Client: The target is a VapC-family PIN domain ribonuclease from Actinomycetota, and the binder is a 75-residue minibinder. Here are the starting sequences.
Target: MESKKIILDTSAILTYFEGEEGKKTVEEFLIESASHEIELFIPFSAAIEFYYINFNSQGEETANQRFAMLMSLPVEVLKSIDEPYMIQAGRLKASYPISFADALIAAYVYLENASLVHKDPEYLTLENEINLITLPLKNKLT
Starting design: RRRFRRRFRRLFKRFFRHFRRRLRKVAASLRSSKLSRAEKIQKRQKVFQEFKEQLLPLMSIFLRAEERELRRERQ

The predicted pose of the binder on its target:
């Protein structure tokens, strides 16, 4: 049986690094990846977003340190931007009310037939295209 | 088993490479500064402390993964 594929979006990565609600779920995926029970990925664009978010909030030194830690976690960075990827990212951006950044992430989720770990309700418009794993939010009561 | 140790060493080696690069950058910055010797030592010690704080979570993940693998083998 083929291994389960999990992709972390930017908000999921930040959930782990900031210790937000949902950290334990991301941590379990990391352990499962390190024990070879799943394949765990991050899109290149999520790594870029992670870097500048940390740069803006905590400065270049912290951003560099956290990026080095990210690259040492048991994750694989998805870097391919070949023709199939370009077409799917473009199709998803054109077809759904999502940002360009979200389309770049969603294209990998679609092509890898993976499940996306996220906190962004915008991805719910893609529920018929990709599998979603939504992390808990702090403000879950109205 | 050989894959687990090889992957652990690869990730750990990569982490050390980034740490050494960071340490070299800090050392270069301190050479051009007017800080005292004590202040320079303190700033280098801060870098080592940050390294230790980052290393422990990484080690925890891989040790817990190894424990999980051993449990699967017993069942």
């Amino acid at each position: 049986m083929e291994s389960k594929k999990i992709i972390l979006d930017t908000s999921a990565i930040l959930t782990y690094f900031e210790g937000e609600e949902g950290k334990k779920t991301v941590e379990e995926f990391l352990i499962e990846s390190a024990s070879h029970e799943i394949e765990l990925f991050i899109p290149f664009s999520a790594a870029i977003e992670f870097y500048y978010i940390n740069f803006n909030s905590q400065g270049e030194e912290t951003a560099n340190q956290r990026f080095a830690m990210l690259m040492s976690l048991p994750v694989e960075v998805l870097k391919s931007i070949d023709e199939p990827y370009m077409i799917q990212a473009g199709r998803l951006k054109a077809s759904y009310p999502i940002s360009f950044a979200d389309a770049l992430i969603a294209a990998y989720v679609y092509l890898e037939n993976a499940s996306l770990v996220h906190k962004d309700p915008e991805y719910l418009t893609l529920e018929n295209e990709i599998n979603l794993i939504t992390l808990p939010l702090k403000n879950k009561l109205t | 088993r050989r894959r687990f140790r090889r992957r652990f060493r690869r990730l750990f080696k990569r982490f050390f490479r980034h740490f050494r690069r960071r340490l070299r950058k800090v050392a270069a910055s301190l050479r051009s500064s007017k800080l005292s010797r004590a202040e320079k030592i303190q700033k280098r010690q801060k870098v080592f402390q940050e390294f230790k704080e980052q290393l422990l979570p990484l080690m925890s993940i891989f040790l817990r993964a190894e424990e999980r693998e051993l449990r699967r083998e017993r069942q």
How does the binder sit?

Consultant: It lays two helices across the target. The first reaches target residues between Glu61 and Ser72: binder Leu11 and Phe15 rest on Ser72, His18 on Ala68, and Arg22 pairs with Glu61. The second runs from target Met69 to Glu37. Its nonpolar stretch, binder Leu58, Ile61 and Phe62, covers target Leu30, Ile31, Ala34, Leu73 and Pro74, with small Ala65 against Ala34 and Ser35. Beyond that, binder Arg64, Arg68 and Arg72 meet the acidic target residues Glu27, Glu28, Glu32 and Glu37. Structures and outcomes here are all computed; no laboratory affinity measurement backs any binding label, so each is a prediction.

Client: Take the middle of that nonpolar stretch first. What about I61Y?

Consultant: Binder Ile61 lies against target Leu30, Ile31 and Pro74. The mutant is a far poorer predicted binder, so the starting design remains the incumbent. The model finds no dependable placement for it, leaving no new contacts to read. Tyrosine is bulkier than isoleucine and carries a polar hydroxyl, which may suit this nonpolar spot badly.

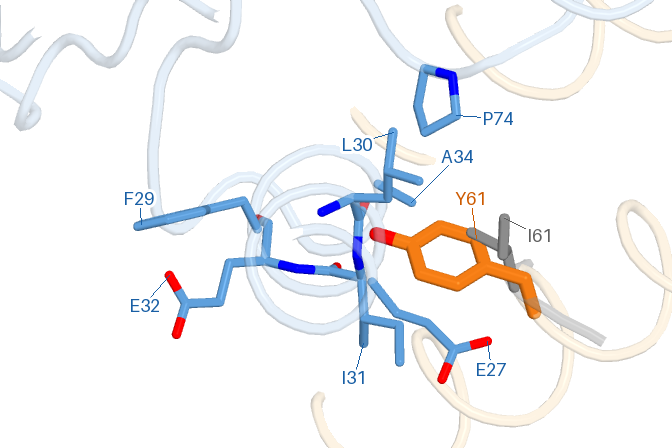
I61Y laid onto the incumbent's pose, with the old side chain in gray, the new one in orange, and target residues including Leu30, Ile31 and Pro74 in blue. Each close-up shows one of several predicted models, with close polar atoms joined by dashes; some don't hold up in repeat predictions, and the text doesn't count them.

Client: Next door, R64L removes a charge. What was the arginine doing?

Consultant: Binder Arg64 forms a salt bridge with target Glu27 and also lies along Ile31. By the calculation, the substitution is neither favored nor disfavored, and the incumbent stays. Leu64 gives up the salt bridge but keeps the contact with Ile31, where binder Arg68 now joins it, while binder Leu11 loses Ser72. The retained nonpolar contact perhaps makes up for the missing charge pair.

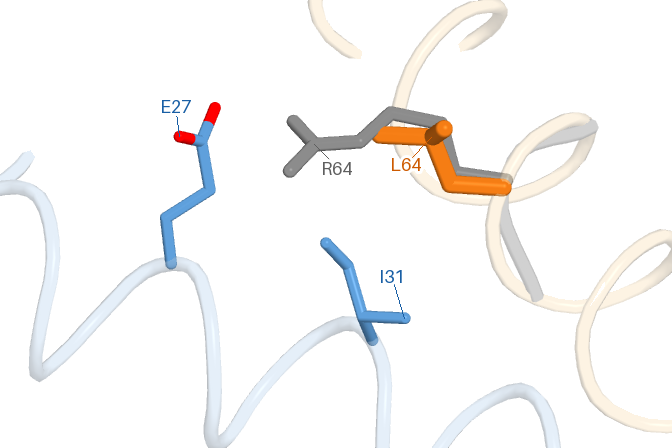
R64L, with target residues Glu27 and Ile31.

Client: Now the start of the second helix: V47F + E50T.

Consultant: In the incumbent, binder Val47 has no lasting contact with the target, and Glu50 only brushes Gln65. This mutant is predicted to bind about as tightly as the incumbent, which is kept. Phe47 merely grazes target Gln65, whereas Thr50 settles against it, and binder Gln54 gains a hydrogen bond to that residue's backbone. Binder Arg22 picks up Asn64 but no longer lies against Glu61, and Leu11 loses Ser72. These small gains and losses may roughly cancel.

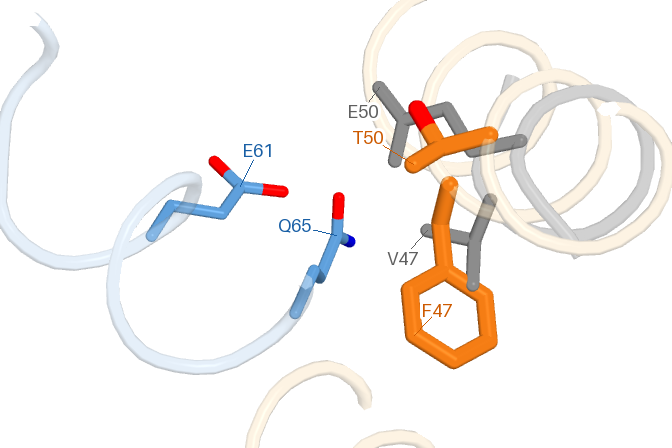
V47F + E50T, with target residues Glu61 and Gln65.

Client: What if both helices change at once, with F15E + H18D + A65L?

Consultant: Binder Phe15 rests on target Ser72, His18 on Ala68, and Ala65 on Ala34 and Ser35. By the model, the triple mutant is far less likely to bind, and the incumbent is unchanged. No reliable docked arrangement emerges. Two new acids on the first helix could be unwelcome near target Glu61, but the three substitutions came together, so none can be singled out.

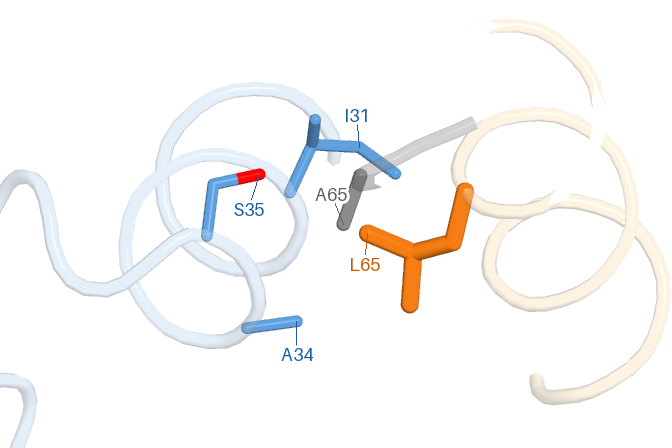
The A65L part of the triple mutant, with target residues Ile31, Ala34 and Ser35.

Client: And I41A, near the beginning of the second helix?

Consultant: Binder Ile41 makes no lasting contact with the target. Trimming it to alanine leaves the predicted affinity essentially level, and the incumbent stays. Ala41 touches nothing on the target either, which fits a position outside the interface.

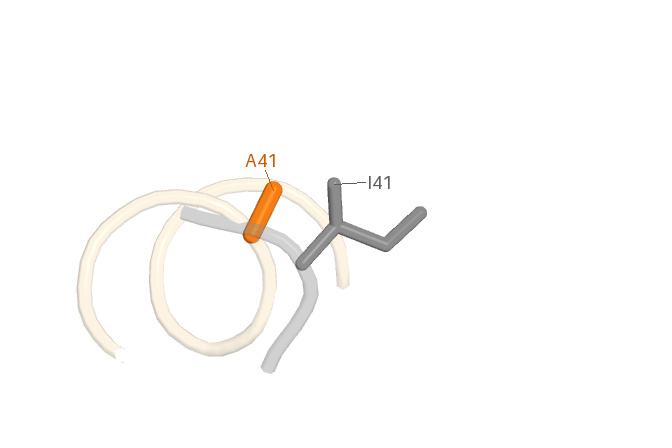
I41A with the old binder laid onto the new pose; no target residue is close enough to be drawn.

Client: Back to the core, then. L58K puts a charge there.

Consultant: Binder Leu58 lies against target Ser72 and Leu73. The calculation strongly disfavors the mutant, and the incumbent is retained. The modelled complex is too uncertain to assign contacts to Lys58. A likely reason is that a positive charge is a poor partner for nonpolar Leu73.

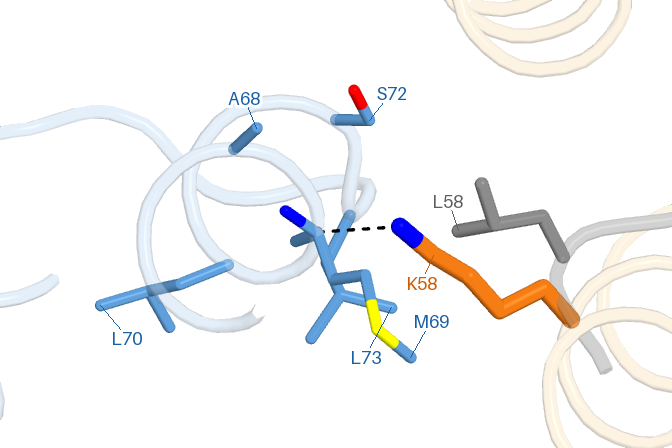
L58K, with target residues Ala68, Met69, Leu70, Ser72 and Leu73.

Client: Would a gentler pair, I61M + A65T, be accepted?

Consultant: Binder Ile61 covers target Leu30, Ile31 and Pro74, and Ala65 sits on Ala34 and Ser35. The pair is expected to reduce affinity greatly, so the incumbent holds its place. Again the model cannot place the binder with confidence. Methionine is nonpolar like isoleucine, so polarity at position 61 is not the explanation here. The contacts do not show which substitution matters.

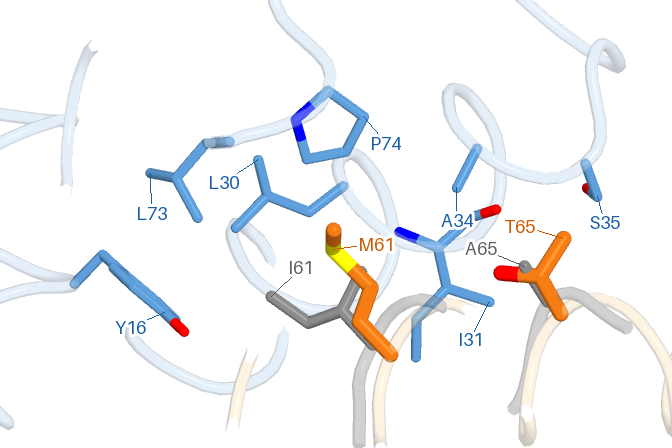
I61M + A65T laid onto the incumbent's pose, with target residues including Leu30, Ile31, Ala34, Ser35 and Pro74.

Client: Try E50S by itself.

Consultant: Binder Glu50 only skims target Gln65. The mutant is on a par with the incumbent as a predicted binder, and the incumbent is kept. Ser50 does form a hydrogen bond with Gln65. One polar contact at the edge may simply be too little to shift the prediction.

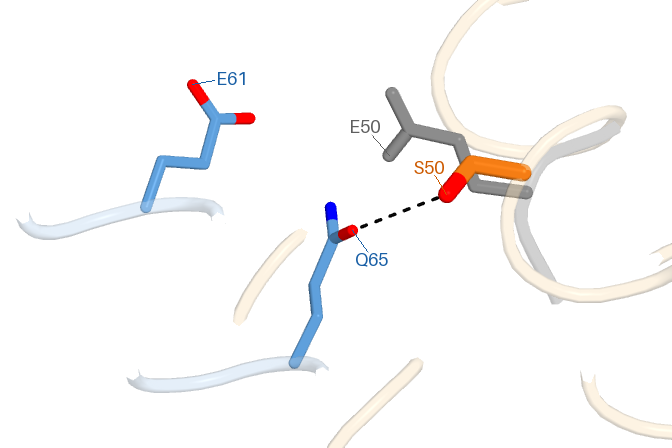
E50S, with target residues Glu61 and Gln65.

Client: What about L11K + R72N, one substitution on each helix?

Consultant: Binder Leu11 rests on target Ser72. Binder Arg72 does more: it hydrogen-bonds to the backbone of Ser35 and forms a salt bridge with Glu37. Even so, the model rates the mutant about as likely to bind as the incumbent, which stays. Lys11 has no lasting contact, and Asn72 keeps only a hydrogen bond to Glu37. The rest of the interface may be enough to compensate.

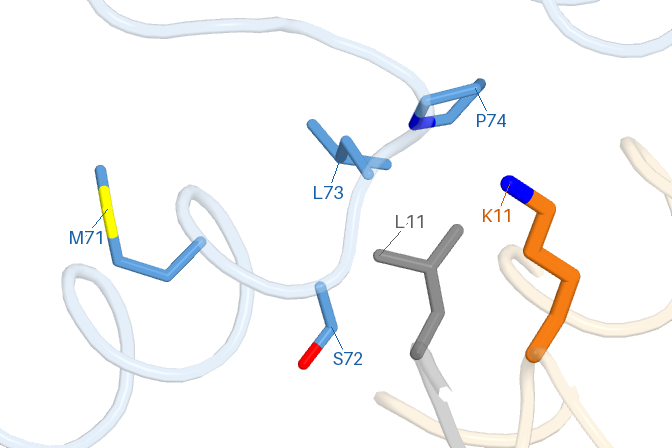
The L11K part of the pair, with target residues Met71, Ser72, Leu73 and Pro74.

Client: And L11I, which keeps that side chain nonpolar?

Consultant: The leucine's contact is the same one, target Ser72. Predicted binding hardly moves, and the incumbent carries on. Ile11 loses the contact with Ser72, so this touch appears to contribute little in the starting design.

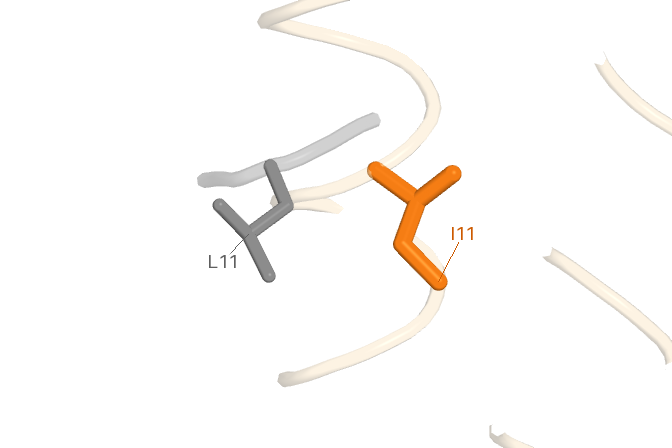
L11I with the old binder laid onto the new pose; no target residue is close enough to be drawn.

Client: Now three substitutions along the second helix: E50T + R68K + E69V.

Consultant: Binder Glu50 grazes target Gln65, Arg68 forms salt bridges with Glu28, Glu32 and Glu37, and Glu69 lightly touches Ser35. The triple mutant is a better predicted binder and becomes the incumbent. Thr50 now lies against Gln65, and Val69 against Ser35. Lys68 keeps only the Glu37 salt bridge but adds contact with Ile31. On the first helix, binder Arg3 reaches His36 through its backbone, Phe4 meets Ala34, and Arg7 hydrogen-bonds to the backbone of Ser33. Losing the negative charge of Glu69 near an acidic part of the target may help, though the gain belongs to the trio as a whole.

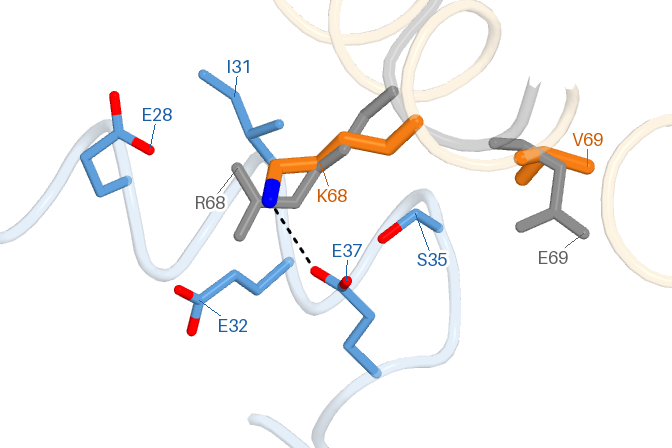
R68K + E69V from the triple mutant, with target residues Glu28, Ile31, Glu32, Ser35 and Glu37.

Client: From that new incumbent, P57A?

Consultant: Binder Pro57 sits within the second helix and just touches target Tyr16. The substitution is favored by the calculation, and the mutant takes over as the incumbent. Ala57 makes only light contact itself, with Tyr16 and Met69. Elsewhere, binder Phe15 gains Met69 and Arg22 gains Asn64. Alanine suits a helix better than proline does, so the benefit may come from the helix more than from the new side chain's own contacts.

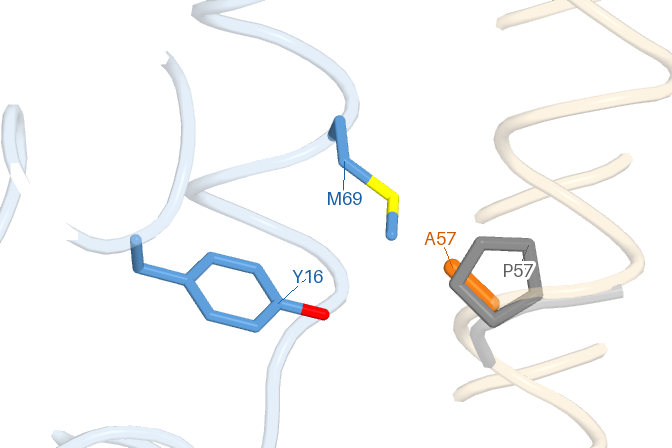
P57A, with target residues Tyr16 and Met69.

Client: Then L11Q + I61F + F62M.

Consultant: In this incumbent, binder Leu11 rests on target Pro74, Ile61 on Leu30 and Ile31, and Phe62 on Ala34. The mutant is predicted to bind far more weakly, and the incumbent is untouched. The model offers no trustworthy pose. Reshaping two neighboring nonpolar side chains may spoil their fit, but the three effects cannot be separated.

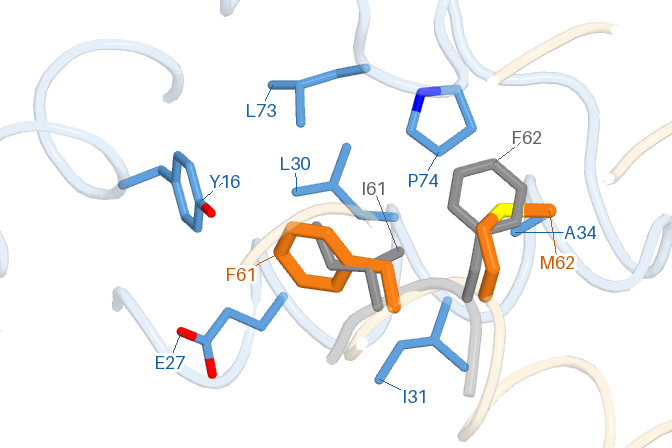
I61F + F62M from the triple mutant, with target residues including Leu30, Ile31, Ala34 and Pro74.

Client: How about V26G + L58N + R64P?

Consultant: Binder Val26 touches target Glu61, Leu58 covers Leu73, and Arg64 lies along Ile31. This mutant is a much poorer predicted binder, so the incumbent remains. Its placement is left unresolved. Glycine and proline both tend to weaken helices, and asparagine brings polarity to a nonpolar contact; any of these could contribute.

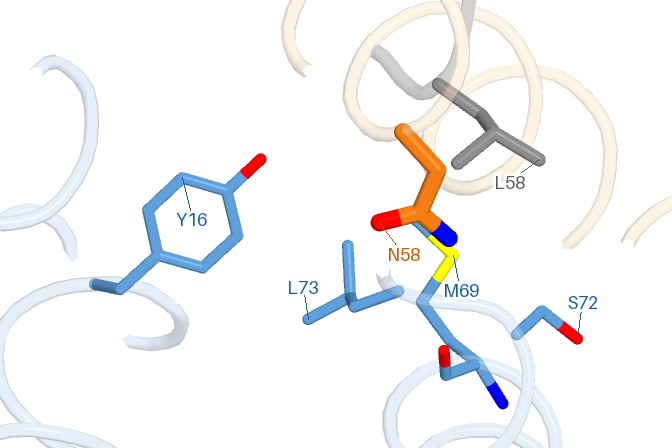
The L58N part of the triple mutant laid onto the incumbent's pose, with target residues Tyr16, Met69, Ser72 and Leu73.

Client: Let's isolate position 65 with A65M.

Consultant: Binder Ala65 nestles against target Ile31, Ala34 and Ser35. Enlarging it is expected to reduce affinity sharply, and the incumbent stands. Here a pose does survive: Met65 still meets Ala34 and Ser35 but loses Ile31. Binder Arg3 also loses His36, and Phe4 loses Ala34, although Lys68 gains a salt bridge with Glu32. The longer side chain may be too large for a close-packed position.

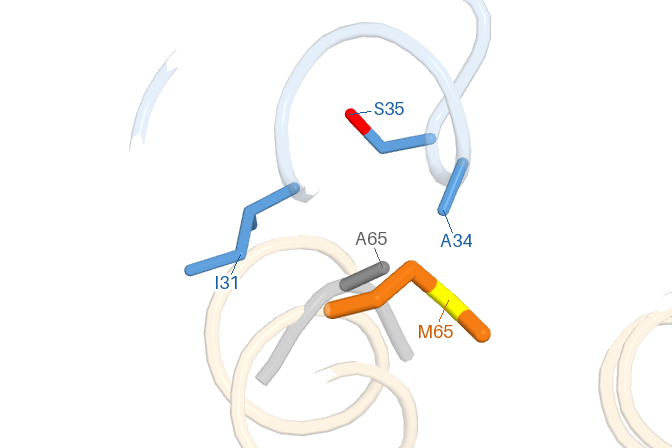
A65M, with target residues Ile31, Ala34 and Ser35.

Client: And V47R + R64L?

Consultant: In the incumbent, binder Val47 hydrogen-bonds to target Gln65 through its backbone, and Arg64 lies along Ile31. By the model, the pair is far less likely to bind, and the incumbent is kept. Arg47 pairs with Glu61, but binder Arg22 loses its own salt bridge there, and the backbone bond to Gln65 disappears. Leu64 still covers Ile31. The new charge may only replace an existing one, though the pair does not isolate the cause.

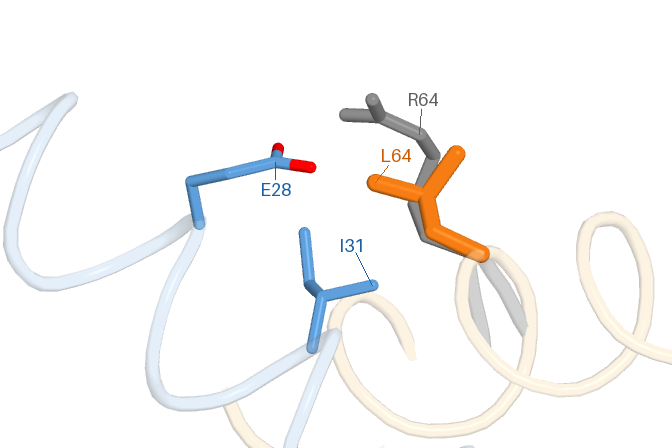
The R64L part of the pair, with target residues Glu28 and Ile31.

Client: What of V47N + R72H?

Consultant: Binder Val47 has that same backbone bond to target Gln65, while Arg72 holds the Ser35 backbone and the Glu37 salt bridge. The calculation disfavors this pair heavily, leaving the incumbent in place. Asn47 only skims Glu61 and Gln65, and His72 has no lasting contact. Losing the charge pairing with Glu37 may hurt, but position 47 changed too.

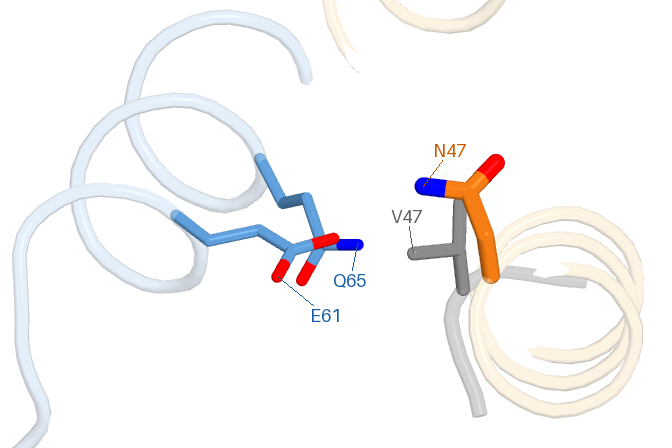
The V47N part of the pair, with target residues Glu61 and Gln65.

Client: Finally for this position, F8K + V47F.

Consultant: Binder Phe8 has no lasting contact with the target; Val47 has its backbone bond to Gln65. The mutant is predicted to bind more tightly and becomes the incumbent. Phe47 keeps the backbone bond and now lays its side chain against Gln65, so its larger surface may help. Lys8 still touches nothing, and the contacts cannot say what it contributes.

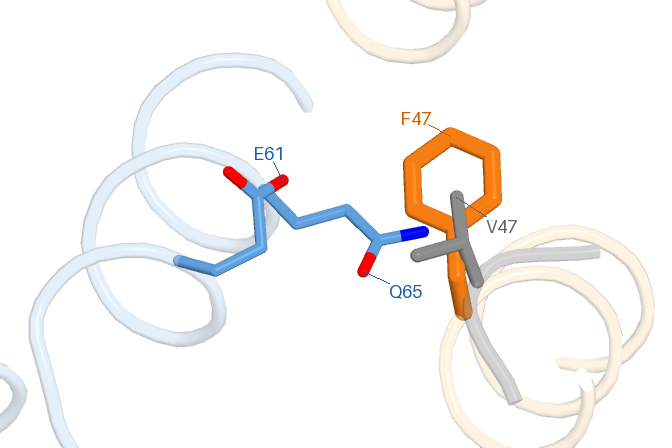
The V47F part of the pair, with target residues Glu61 and Gln65.

Client: Which design is the best overall?

Consultant: This incumbent, which carries F8K + V47F + E50T + P57A + R68K + E69V. It is a far better predicted binder than the starting design.
Final design: RRRFRRRKRRLFKRFFRHFRRRLRKVAASLRSSKLSRAEKIQKRQKFFQTFKEQLLALMSIFLRAEEKVLRRERQ

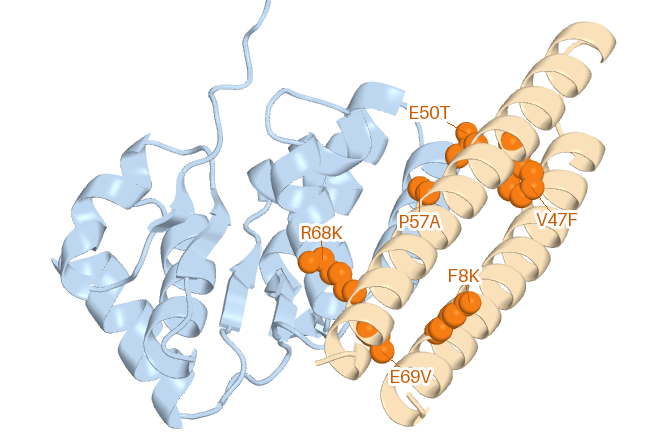
The whole final complex, with the target pale blue, the binder pale orange, and the side chains that differ from the start shown as orange spheres.

Client: So what does this target want from a binder?

Consultant: The predictions favor a nonpolar center on the second helix. Leu58 should stay nonpolar over target Leu73, since lysine alone is strongly disfavored. Ile61 suits Leu30 and Ile31; tyrosine alone fails there, and methionine and phenylalanine appear only in failing combinations. Phe62 covers Ala34 and is best kept, though its one replacement was never tested alone. Position 65 wants a small alanine: methionine alone is costly, and leucine and threonine occur only in failing groups.

Around that center, basic side chains suit the acidic target residues. Lys68 and Arg72 pair with Glu37, and Arg22 with Glu61. Not every charge is essential: R64L alone is neutral, and R72N is tolerated alongside L11K. At the other end, Phe47 and Thr50 lie against Gln65, but their benefit appears only in combinations, and V47F + E50T is neutral in the starting design. Position 57 favors alanine over proline, while Leu11 and Ile41 tolerate change in the starting design.

What to avoid is a charge over Leu73, extra bulk at position 65, and a reshaped Ile61. Adding acids to the first helix, or glycine or proline within the helices, also looks risky, though those warnings rest on combined substitutions.